The target is a bacterial DUF6883 domain-containing protein.

Target sequence: MKLPAAERAVIESAKIRDYLLSTSHPVGRFKAPFFASLGYTSANWHRLEADLRDLAISGDTEPGHDSPYGQKYEIRGTLKSPSGKLAEVVTIWIILFGGDVPQFVTAFPGETT

Starting nanobody (VHH), numbered sequentially along the chain: EVQLVESGGGLVRAGGSLRLSCAASLRTLTSGNFIMGWFRQDPGKEREFVAAILWSGGDTSYPDSVKGRFTISKDNARNAVYLQMNNLKPEDTAVYYCAVLRYLSMDKYLQDYWGQGTQVTVSS

Predicted starting complex, target first:
């Protein structure tokens, strides 16, 4: 299935700049090297945002566990990164109860199997 | 489902030490992309990140407020993590919660598994 209302998805810039791409974030630091190895930097952070939006629109999803906040969705897909490398990534989105658009929660490497 | 049981809290004077323990059932986790960690909460405030350890590789993370004073470690055989808290200050007083954080995230929308909490009180 597709993520409902994916074309209107919200991605907070701080989750890109200050978490996924930050080597000083308390837990984001565990995955910032992965995104850096693909060529994503603080200077081109808009590219990661755009690539994540493209995955949300084109990717197939499975409903995740319910939460007290809303319905979570997981999308696995391939990034065509700035470095030219292809990489598997998993993204998590939520549609809050009472809301109608997905909000970006997080992304992480899909190749940790 | 992951079940978490914390222990080791108590009352201690400023400058003292405590060691918290958290035992977990991790059998239902099929991915290596998780961390175990500790959070703390004062009444009426949001939970604050305290420490994390990447389960598969053992890398650790701390906020500046506890760095150098607190140490997280793990025991693979017991499926347990420990928080050694040294040079405790009154501002460290809180309920401490053990957590399993899937997806390497602290986002509130990913509150998958939490313990019941253990009280730590640091008297001046």
């Amino acid at each position: 299935m597709k993520l409902p209302a994916a074309e209107r998805a919200v991605i907070e810039s701080a989750k890109i700049r200050d978490y996924l791409l930050s080597t000083s974030h308390p837990v984001g630091r565990f995955k910032a090297p992965f995104f850096a190895s693909l060529g994503y930097t603080s200077a081109n952070w808009h590219r990661l945002e755009a690539d994540l939006r493209d995955l949300a629109i084109s990717g197939d999803t499975e409903p995740g566990h319910d939460s007290p906040y809303g319905q979570k969705y997981e999308i696995r897909g391939t990034l065509k990164s700035p470095s030219g490398k292809l990489a598997e990534v998993v993204t998590i989105w939520i549609i809050l109860f009472g809301g109608d658009v997905p909000q970006f929660v997080t992304a992480f490497p899909g190749e940790t199997t | 489902e992951v079940q978490l049981v914390e222990s080791g809290g108590g009352l201690v004077r400023a400058g003292g030490s405590l060691r918290l323990s958290c035992a977990a059932s991790l059998r239902t986790l099929t991915s290596g992309n998780f961390i175990m960690g500790w959070f703390r909460q004062d009444p009426g405030k949001e939970r604050e990140f305290v420490a994390a350890i990447l389960w598969s590789g053992g890398d650790t993370s701390y906020p500046d407020s506890v760095k150098g004073r607190f140490t997280i470690s793990k025991d693979n055989a017991r499926n347990a993590v420990y928080l050694q808290m040294n040079n405790l200050k009154p501002e460290d007083t809180a309920v401490y919660y053990c957590a399993v954080l899937r997806y390497l995230s602290m986002d509130k929308y990913l509150q998958d598994y939490w313990g019941q909490g253990t009280q730590v009180t640091v008297s001046s």

All structures and outcomes here came from computational prediction, and none was measured in an experiment.

## Variant 1

Replacing aspartate 59 with leucine in CDR2 was predicted to diminish binding relative to the starting design, the first reference. Asp59 had rested against target Phe30. Although leucine might seem the better partner for an aromatic ring, the variant could not be placed reliably on the target, so the cause remained unclear.

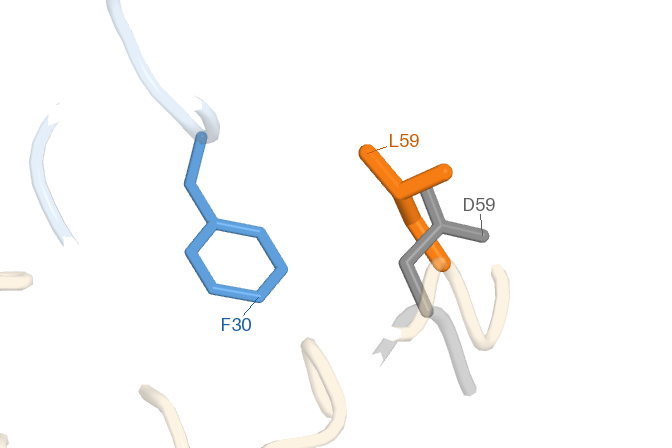
Aspartate 59 to leucine beside target Phe30, with the old side chain gray, the new one orange and target residues blue. Throughout, dashed lines are the polar contacts of just the one model drawn; the text counts only contacts that most of the models share.

## Variant 2

Two CDR3 replacements, leucine 104 to isoleucine and tyrosine 109 to serine, were together computed to be unfavorable. The backbone of Leu104 had hydrogen-bonded to target Tyr19 and Lys31, while Tyr109 lay across target Tyr69, Ile94, Leu96 and Val105. The new binding geometry was uncertain, and neither replacement could be blamed individually.

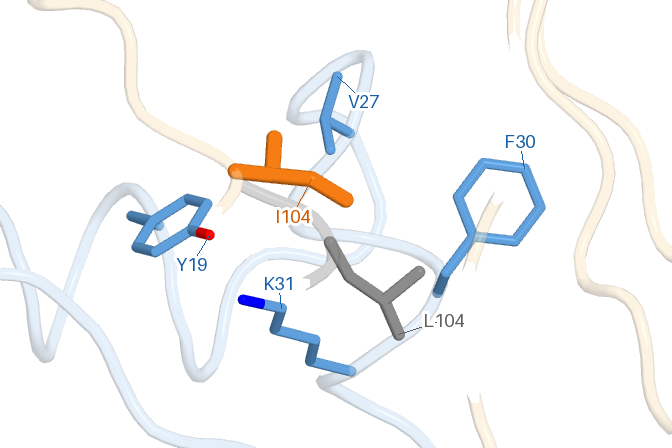
Leucine 104 to isoleucine, with target Tyr19, Val27, Phe30 and Lys31.

## Variant 3

Leucine 54 to threonine, leucine 104 to isoleucine and tyrosine 109 to serine gave a variant predicted to bind more weakly than the reference. Leu54 in CDR2 had leaned on target Phe30, and threonine offered less nonpolar surface. Adding it did not rescue the preceding CDR3 pair, and no dependable model of the contacts emerged.

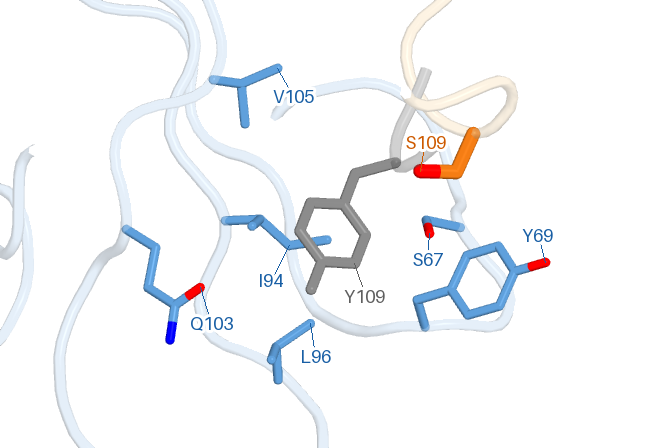
Tyrosine 109 to serine, with target Tyr69, Ile94, Leu96 and Val105.

## Variant 4

Asparagine 33 to tryptophan, lysine 108 to valine and glutamine 111 to leucine left predicted binding about the same. In CDR1, Trp33 met target Pro109, whereas asparagine had met Thr112. In CDR3, Val108 firmed up a marginal contact with target Tyr69, and Leu111 grazed target Lys72 where glutamine had lacked a steady partner. The added hydrophobic contact brought no net gain, so the reference stood.

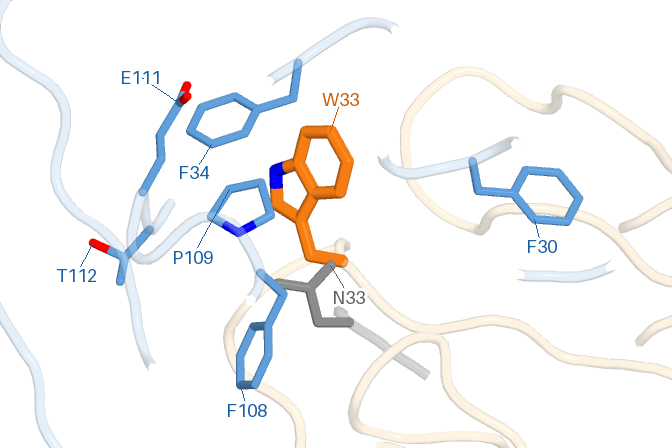
Asparagine 33 to tryptophan, near target Phe108, Pro109 and Thr112.

## Variant 5

Methionine 106 to leucine was computed to be neutral and was not kept. This CDR3 methionine had reached target Pro26 and Val27, while the shorter leucine retained only Val27. A branched hydrophobic side chain apparently served this loop about as well as a flexible one.

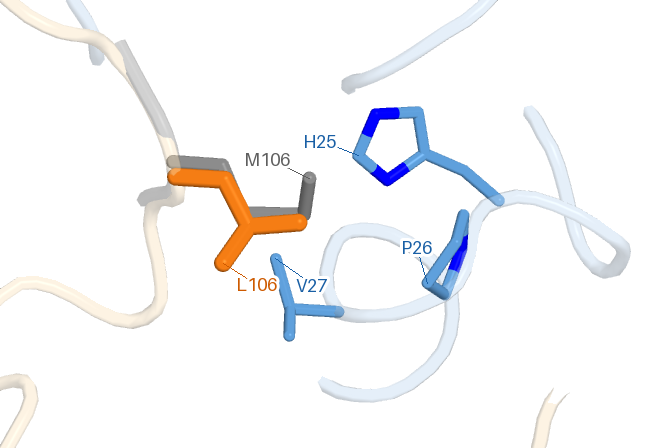
Methionine 106 to leucine, facing target His25, Pro26 and Val27.

## Variant 6

Combining aspartate 59 to leucine with leucine 104 to threonine was predicted to destabilize the complex. Threonine put a hydroxyl where binder Leu104 had pressed against target Lys31, but the variant's position was too uncertain to show the consequences. Leu59 had already been unfavorable alone, so this said little about threonine.

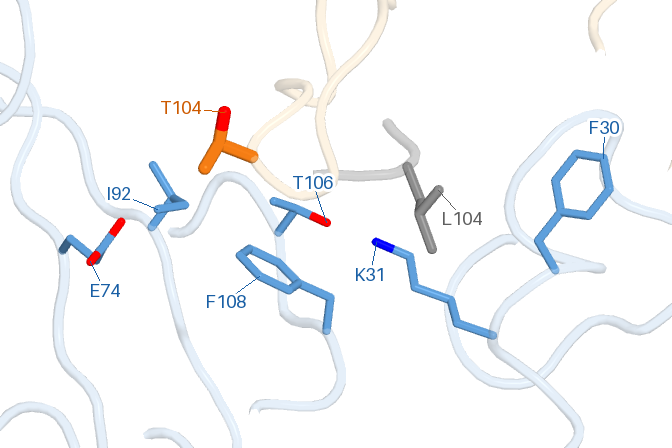
Leucine 104 to threonine, overlaid on the earlier design's pose, near target Phe30, Lys31 and Phe108.

## Variant 7

Serine 61 to tryptophan with tyrosine 109 to methionine was predicted to diminish binding. Ser61 in CDR2 had hydrogen-bonded to the backbone of target Pro26 and touched Phe30. Tryptophan removed that hydroxyl and added considerable bulk, while methionine took away the ring lying on target Tyr69 and Ile94. With no trustworthy placement, their effects could not be separated.

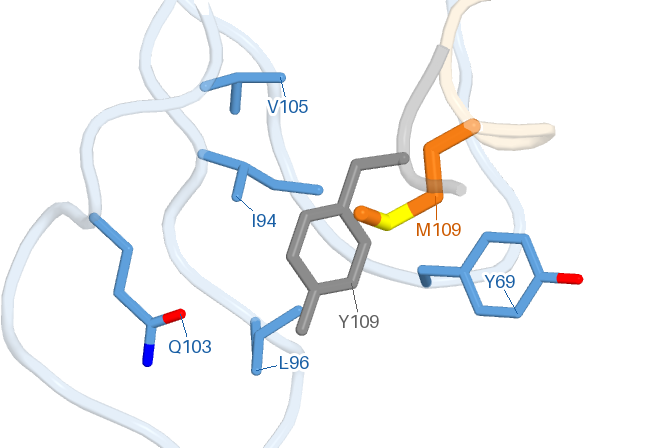
Tyrosine 109 to methionine, with target Tyr69, Ile94, Leu96 and Val105.

## Variant 8

Alanine 52 to methionine and serine 61 to methionine were together computed to be strongly unfavorable. Both small CDR2 residues had faced target Phe30, Ala52 only brushing it. Two long side chains may have crowded the target's Pro26–Phe30 stretch, although the complex was too poorly defined to confirm this.

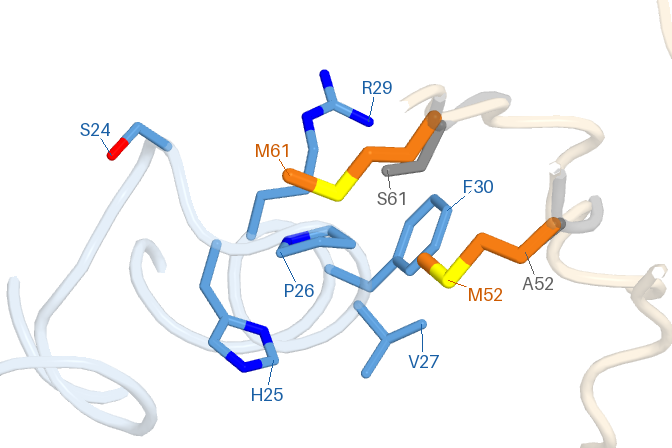
Serine 61 to methionine and alanine 52 to methionine, overlaid on the earlier design's pose, beside target Pro26, Val27, Arg29 and Phe30.

## Variant 9

Predicted binding hardly moved with serine 61 to threonine and leucine 104 to phenylalanine. Thr61 touched target Arg29 and Phe30 but lacked serine's hydrogen bond to Pro26. Phe104 kept the backbone bond to target Tyr19 and still lay against Lys31, though its hydrogen bond to that lysine disappeared. Binder Ser105 also left target Thr106. These losses were evidently tolerable, suggesting that modest size mattered more at position 61 than the hydrogen bond. The reference was unchanged.

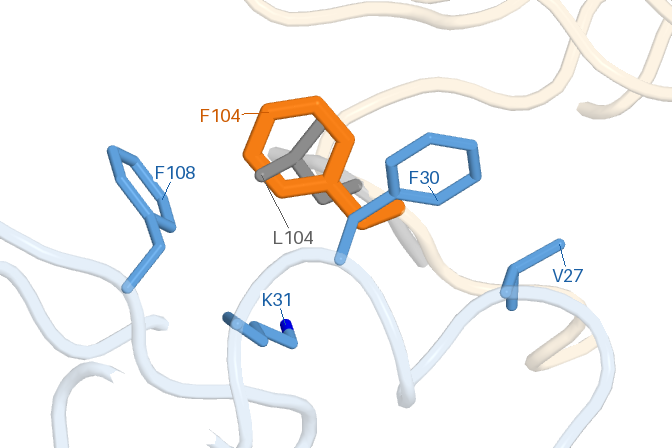
Leucine 104 to phenylalanine, among target Val27, Phe30, Lys31 and Phe108.

## Variant 10

A variant carrying asparagine 33 to serine, leucine 54 to tyrosine and leucine 110 to tyrosine was predicted to bind more weakly. The original residues had contacted target Thr112, Phe30 and Val105, respectively. Tyrosines may have been too bulky for the leucine sites, but without a reliable structure this remained conjecture.

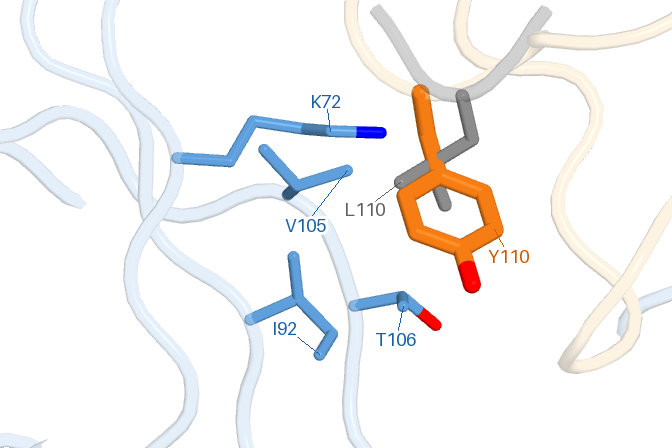
Leucine 110 to tyrosine, near target Lys72, Ile92, Val105 and Thr106.

## Variant 11

Lysine 108 to tyrosine, tyrosine 109 to isoleucine and glutamine 111 to tryptophan were jointly predicted to destabilize the complex. The set removed the Tyr109 ring from the target's hydrophobic patch around Ile94 and introduced aromatics at CDR3 positions that had made little or no contact. The variant settled into no convincing arrangement, leaving the responsible replacement unidentified.

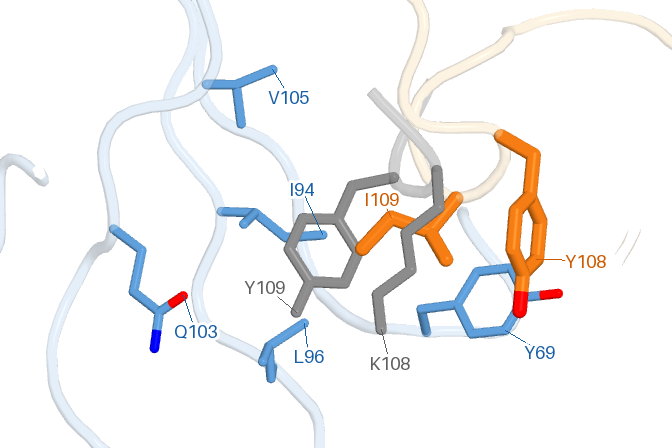
Tyrosine 109 to isoleucine and lysine 108 to tyrosine, with target Tyr69, Ile94, Leu96 and Val105.

## Variant 12

Isoleucine 35 to alanine in CDR1 was predicted to boost binding greatly, and this variant became the reference. Ile35 had contacted target Val27 and Phe30, whereas alanine touched only Phe30. Binder Leu104 also lost its backbone bond to target Lys31, and binder Ser105 lost contact with target Thr106.

Such losses did not explain the gain. One inference was that the branched isoleucine had hindered the seating of the target's His25–Phe30 stretch. Consistent with that, binder Met106 now also reached target His25, and binder Leu104 reached target Phe30.

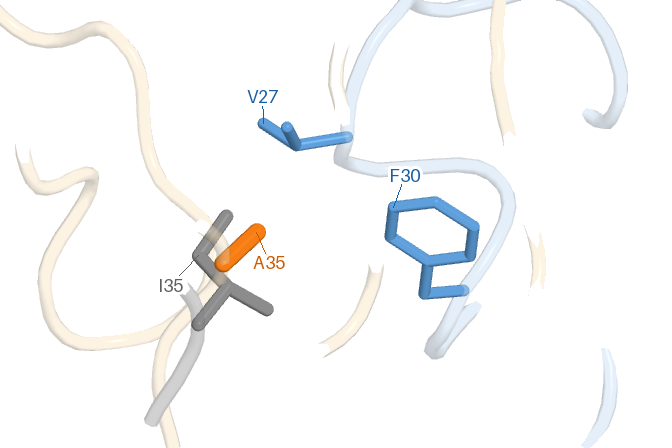
Isoleucine 35 to alanine, facing target Val27 and Phe30.

## Variant 13

Asparagine 33 to isoleucine, alanine 52 to proline and tyrosine 103 to threonine were computed to be highly unfavorable against the Ala35 reference. Ile33 lost asparagine's faint contact with target Phe108, while Pro52 pressed on target Val27. In CDR3, Thr103 kept the backbone bond to target Lys31 and contact with Phe108, but no longer covered Thr106 as tyrosine had. Binder Leu110 picked up target Thr106, and binder Ser61 lost its bond to target Pro26. The missing ring and a disturbed CDR2 were both plausible causes.

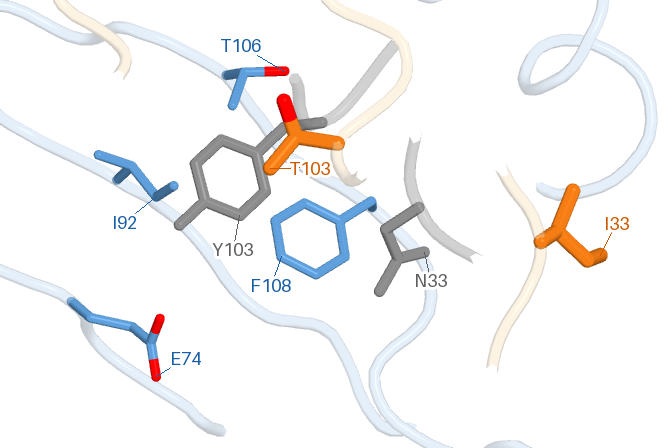
Tyrosine 103 to threonine and asparagine 33 to isoleucine, with target Glu74, Ile92, Thr106 and Phe108.

## Variant 14

With leucine 104 to isoleucine and methionine 106 to leucine, the nanobody was predicted to bind more tightly, and both were carried forward. Ile104 preserved the backbone bond to target Tyr19 and the contacts with Phe30 and Lys31, and it added Val27. Leu106 matched methionine's coverage of target His25, Pro26 and Val27. Isoleucine may have used room freed by binder Ala35 near target Val27, though neither replacement was tested alone in this background.

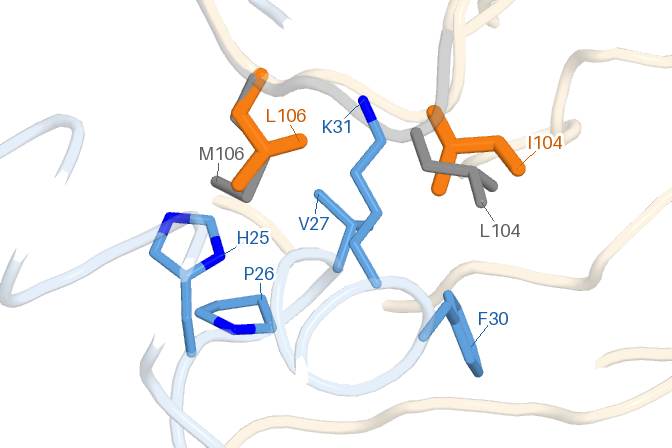
Leucine 104 to isoleucine and methionine 106 to leucine, against target His25, Pro26, Val27, Phe30 and Lys31.

## Variant 15

Glycine 32 to serine, leucine 54 to threonine and tyrosine 109 to serine were predicted to stabilize the complex, and all three entered the reference. Ser32 in CDR1, like glycine, had no lasting target contact, and Thr54 still touched target Phe30. Ser109 gave up tyrosine's contacts with target Tyr69 and Leu96, kept Ile94 and gained a backbone hydrogen bond to target Ser67. The smaller residue may have let CDR3 approach that loop, but the credit belonged to the set.

Thr54, Ile104 and Ser109 had together been computed to be unfavorable in variant 3. Their value therefore seemed to depend on the accompanying Ala35, Leu106 or Ser32.

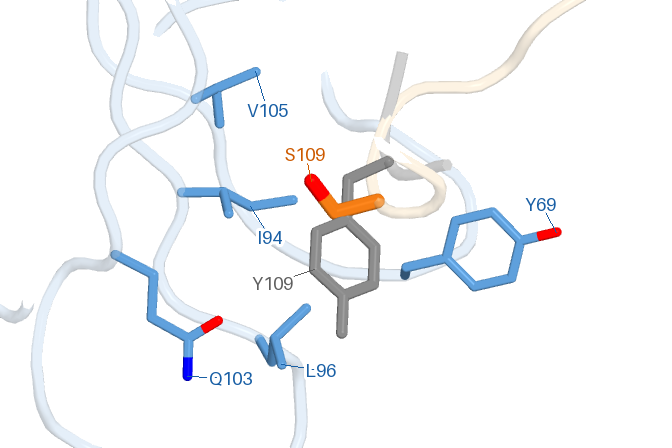
Tyrosine 109 to serine, near target Tyr69, Ile94, Leu96 and Val105.

## Variant 16

On its own, glutamine 111 to tryptophan was predicted to diminish binding sharply. In the reference, this CDR3 glutamine now lay against target Pro68. The variant could not be positioned with any certainty. Since leucine had been tolerated here in variant 4, on the starting design, the size of the indole was a likelier problem than the loss of polarity.

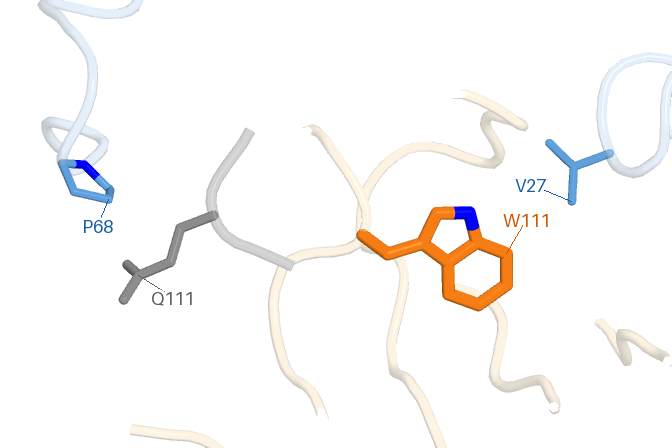
Glutamine 111 to tryptophan, overlaid on the earlier design's pose, with target Val27 and Pro68.

## Variant 17

Alanine 52 to proline, this time alone, was computed to be unfavorable. Proline kept alanine's contact with target Phe30 and added Val27, so lost contact was not the explanation. Its ring may have crowded the target or strained the binder's backbone at the start of CDR2. Every variant that enlarged this position had fallen behind its reference.

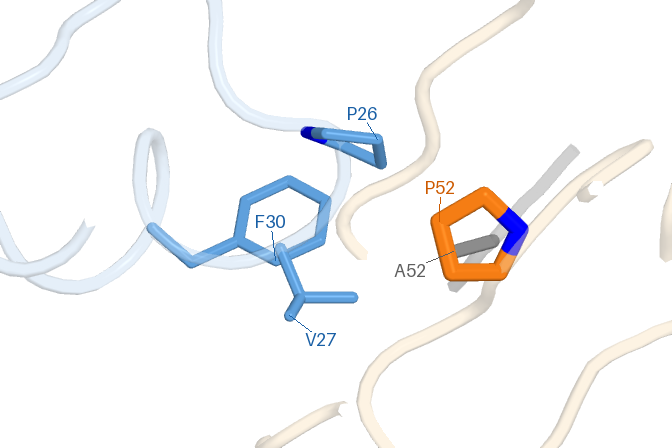
Alanine 52 to proline, beside target Pro26, Val27 and Phe30.

## Variant 18

Asparagine 33 to leucine, threonine 60 to tryptophan and aspartate 107 to glutamate were predicted to destabilize the complex substantially. Leu33 still met target Phe108. Trp60 in CDR2 only skimmed target Phe30, where threonine had also skimmed Arg29. Glu107 in CDR3 retained the salt bridge to target Lys15 and the contact with Val105, but binder Tyr103 lost target Thr106. The longer acid might have shifted CDR3, yet these small differences did not account for so large an effect.

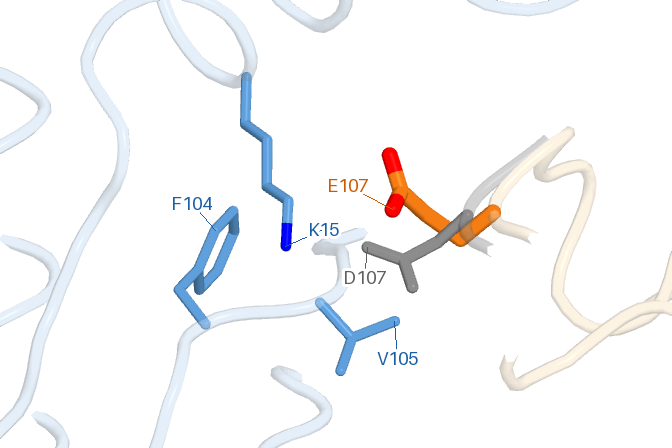
Aspartate 107 to glutamate, with target Lys15, Phe104 and Val105.

## The final design

The best design was variant 15: EVQLVESGGGLVRAGGSLRLSCAASLRTLTSSNFAMGWFRQDPGKEREFVAAITWSGGDTSYPDSVKGRFTISKDNARNAVYLQMNNLKPEDTAVYYCAVLRYISLDKSLQDYWGQGTQVTVSS

It carried Ser32, Ala35, Thr54, Ile104, Leu106 and Ser109, had a confidently modelled interface, and was predicted to bind far more tightly than the starting nanobody.

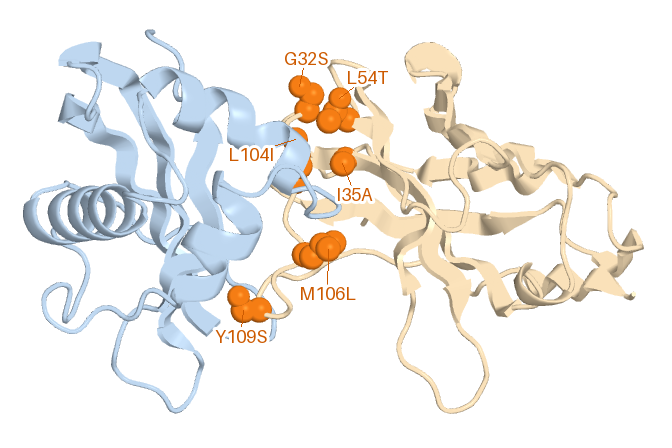
The whole final complex, with the target pale blue, the binder pale orange and side chains differing from the start as orange spheres.

The predictions favored a close, uncrowded fit around target His25, Pro26, Val27 and Phe30. Alanine at binder position 35 gave the only gain traced to a single replacement. Around it, the preferred binder had small residues at 52 and 61, threonine at 54, aspartate rather than leucine at 59, and aliphatic Ile104 and Leu106, with framework Phe49 against target Pro26.

CDR3 carried most of the remaining interface. The favored arrangement had backbone hydrogen bonds from Tyr103, Ile104 and Ser109 to target Lys31, Tyr19 and Ser67, respectively. It kept an aromatic residue at 103 over target Ile92, Thr106 and Phe108, aspartate at 107 paired with target Lys15, and leucine at 110 on target Val105, although none of these was varied alone. Binder Lys67 and Arg102 remained close to the like charges of target Arg29 and Lys72, and relieving those repulsions went untested.

The predictions argued against proline at binder position 52, tryptophan at 111 and, less directly, bulky side chains at 61. They favored shape fit over added hydrophobic contact, and accepted Thr54, Ile104 and Ser109 only in designs that already had the small residue at position 35.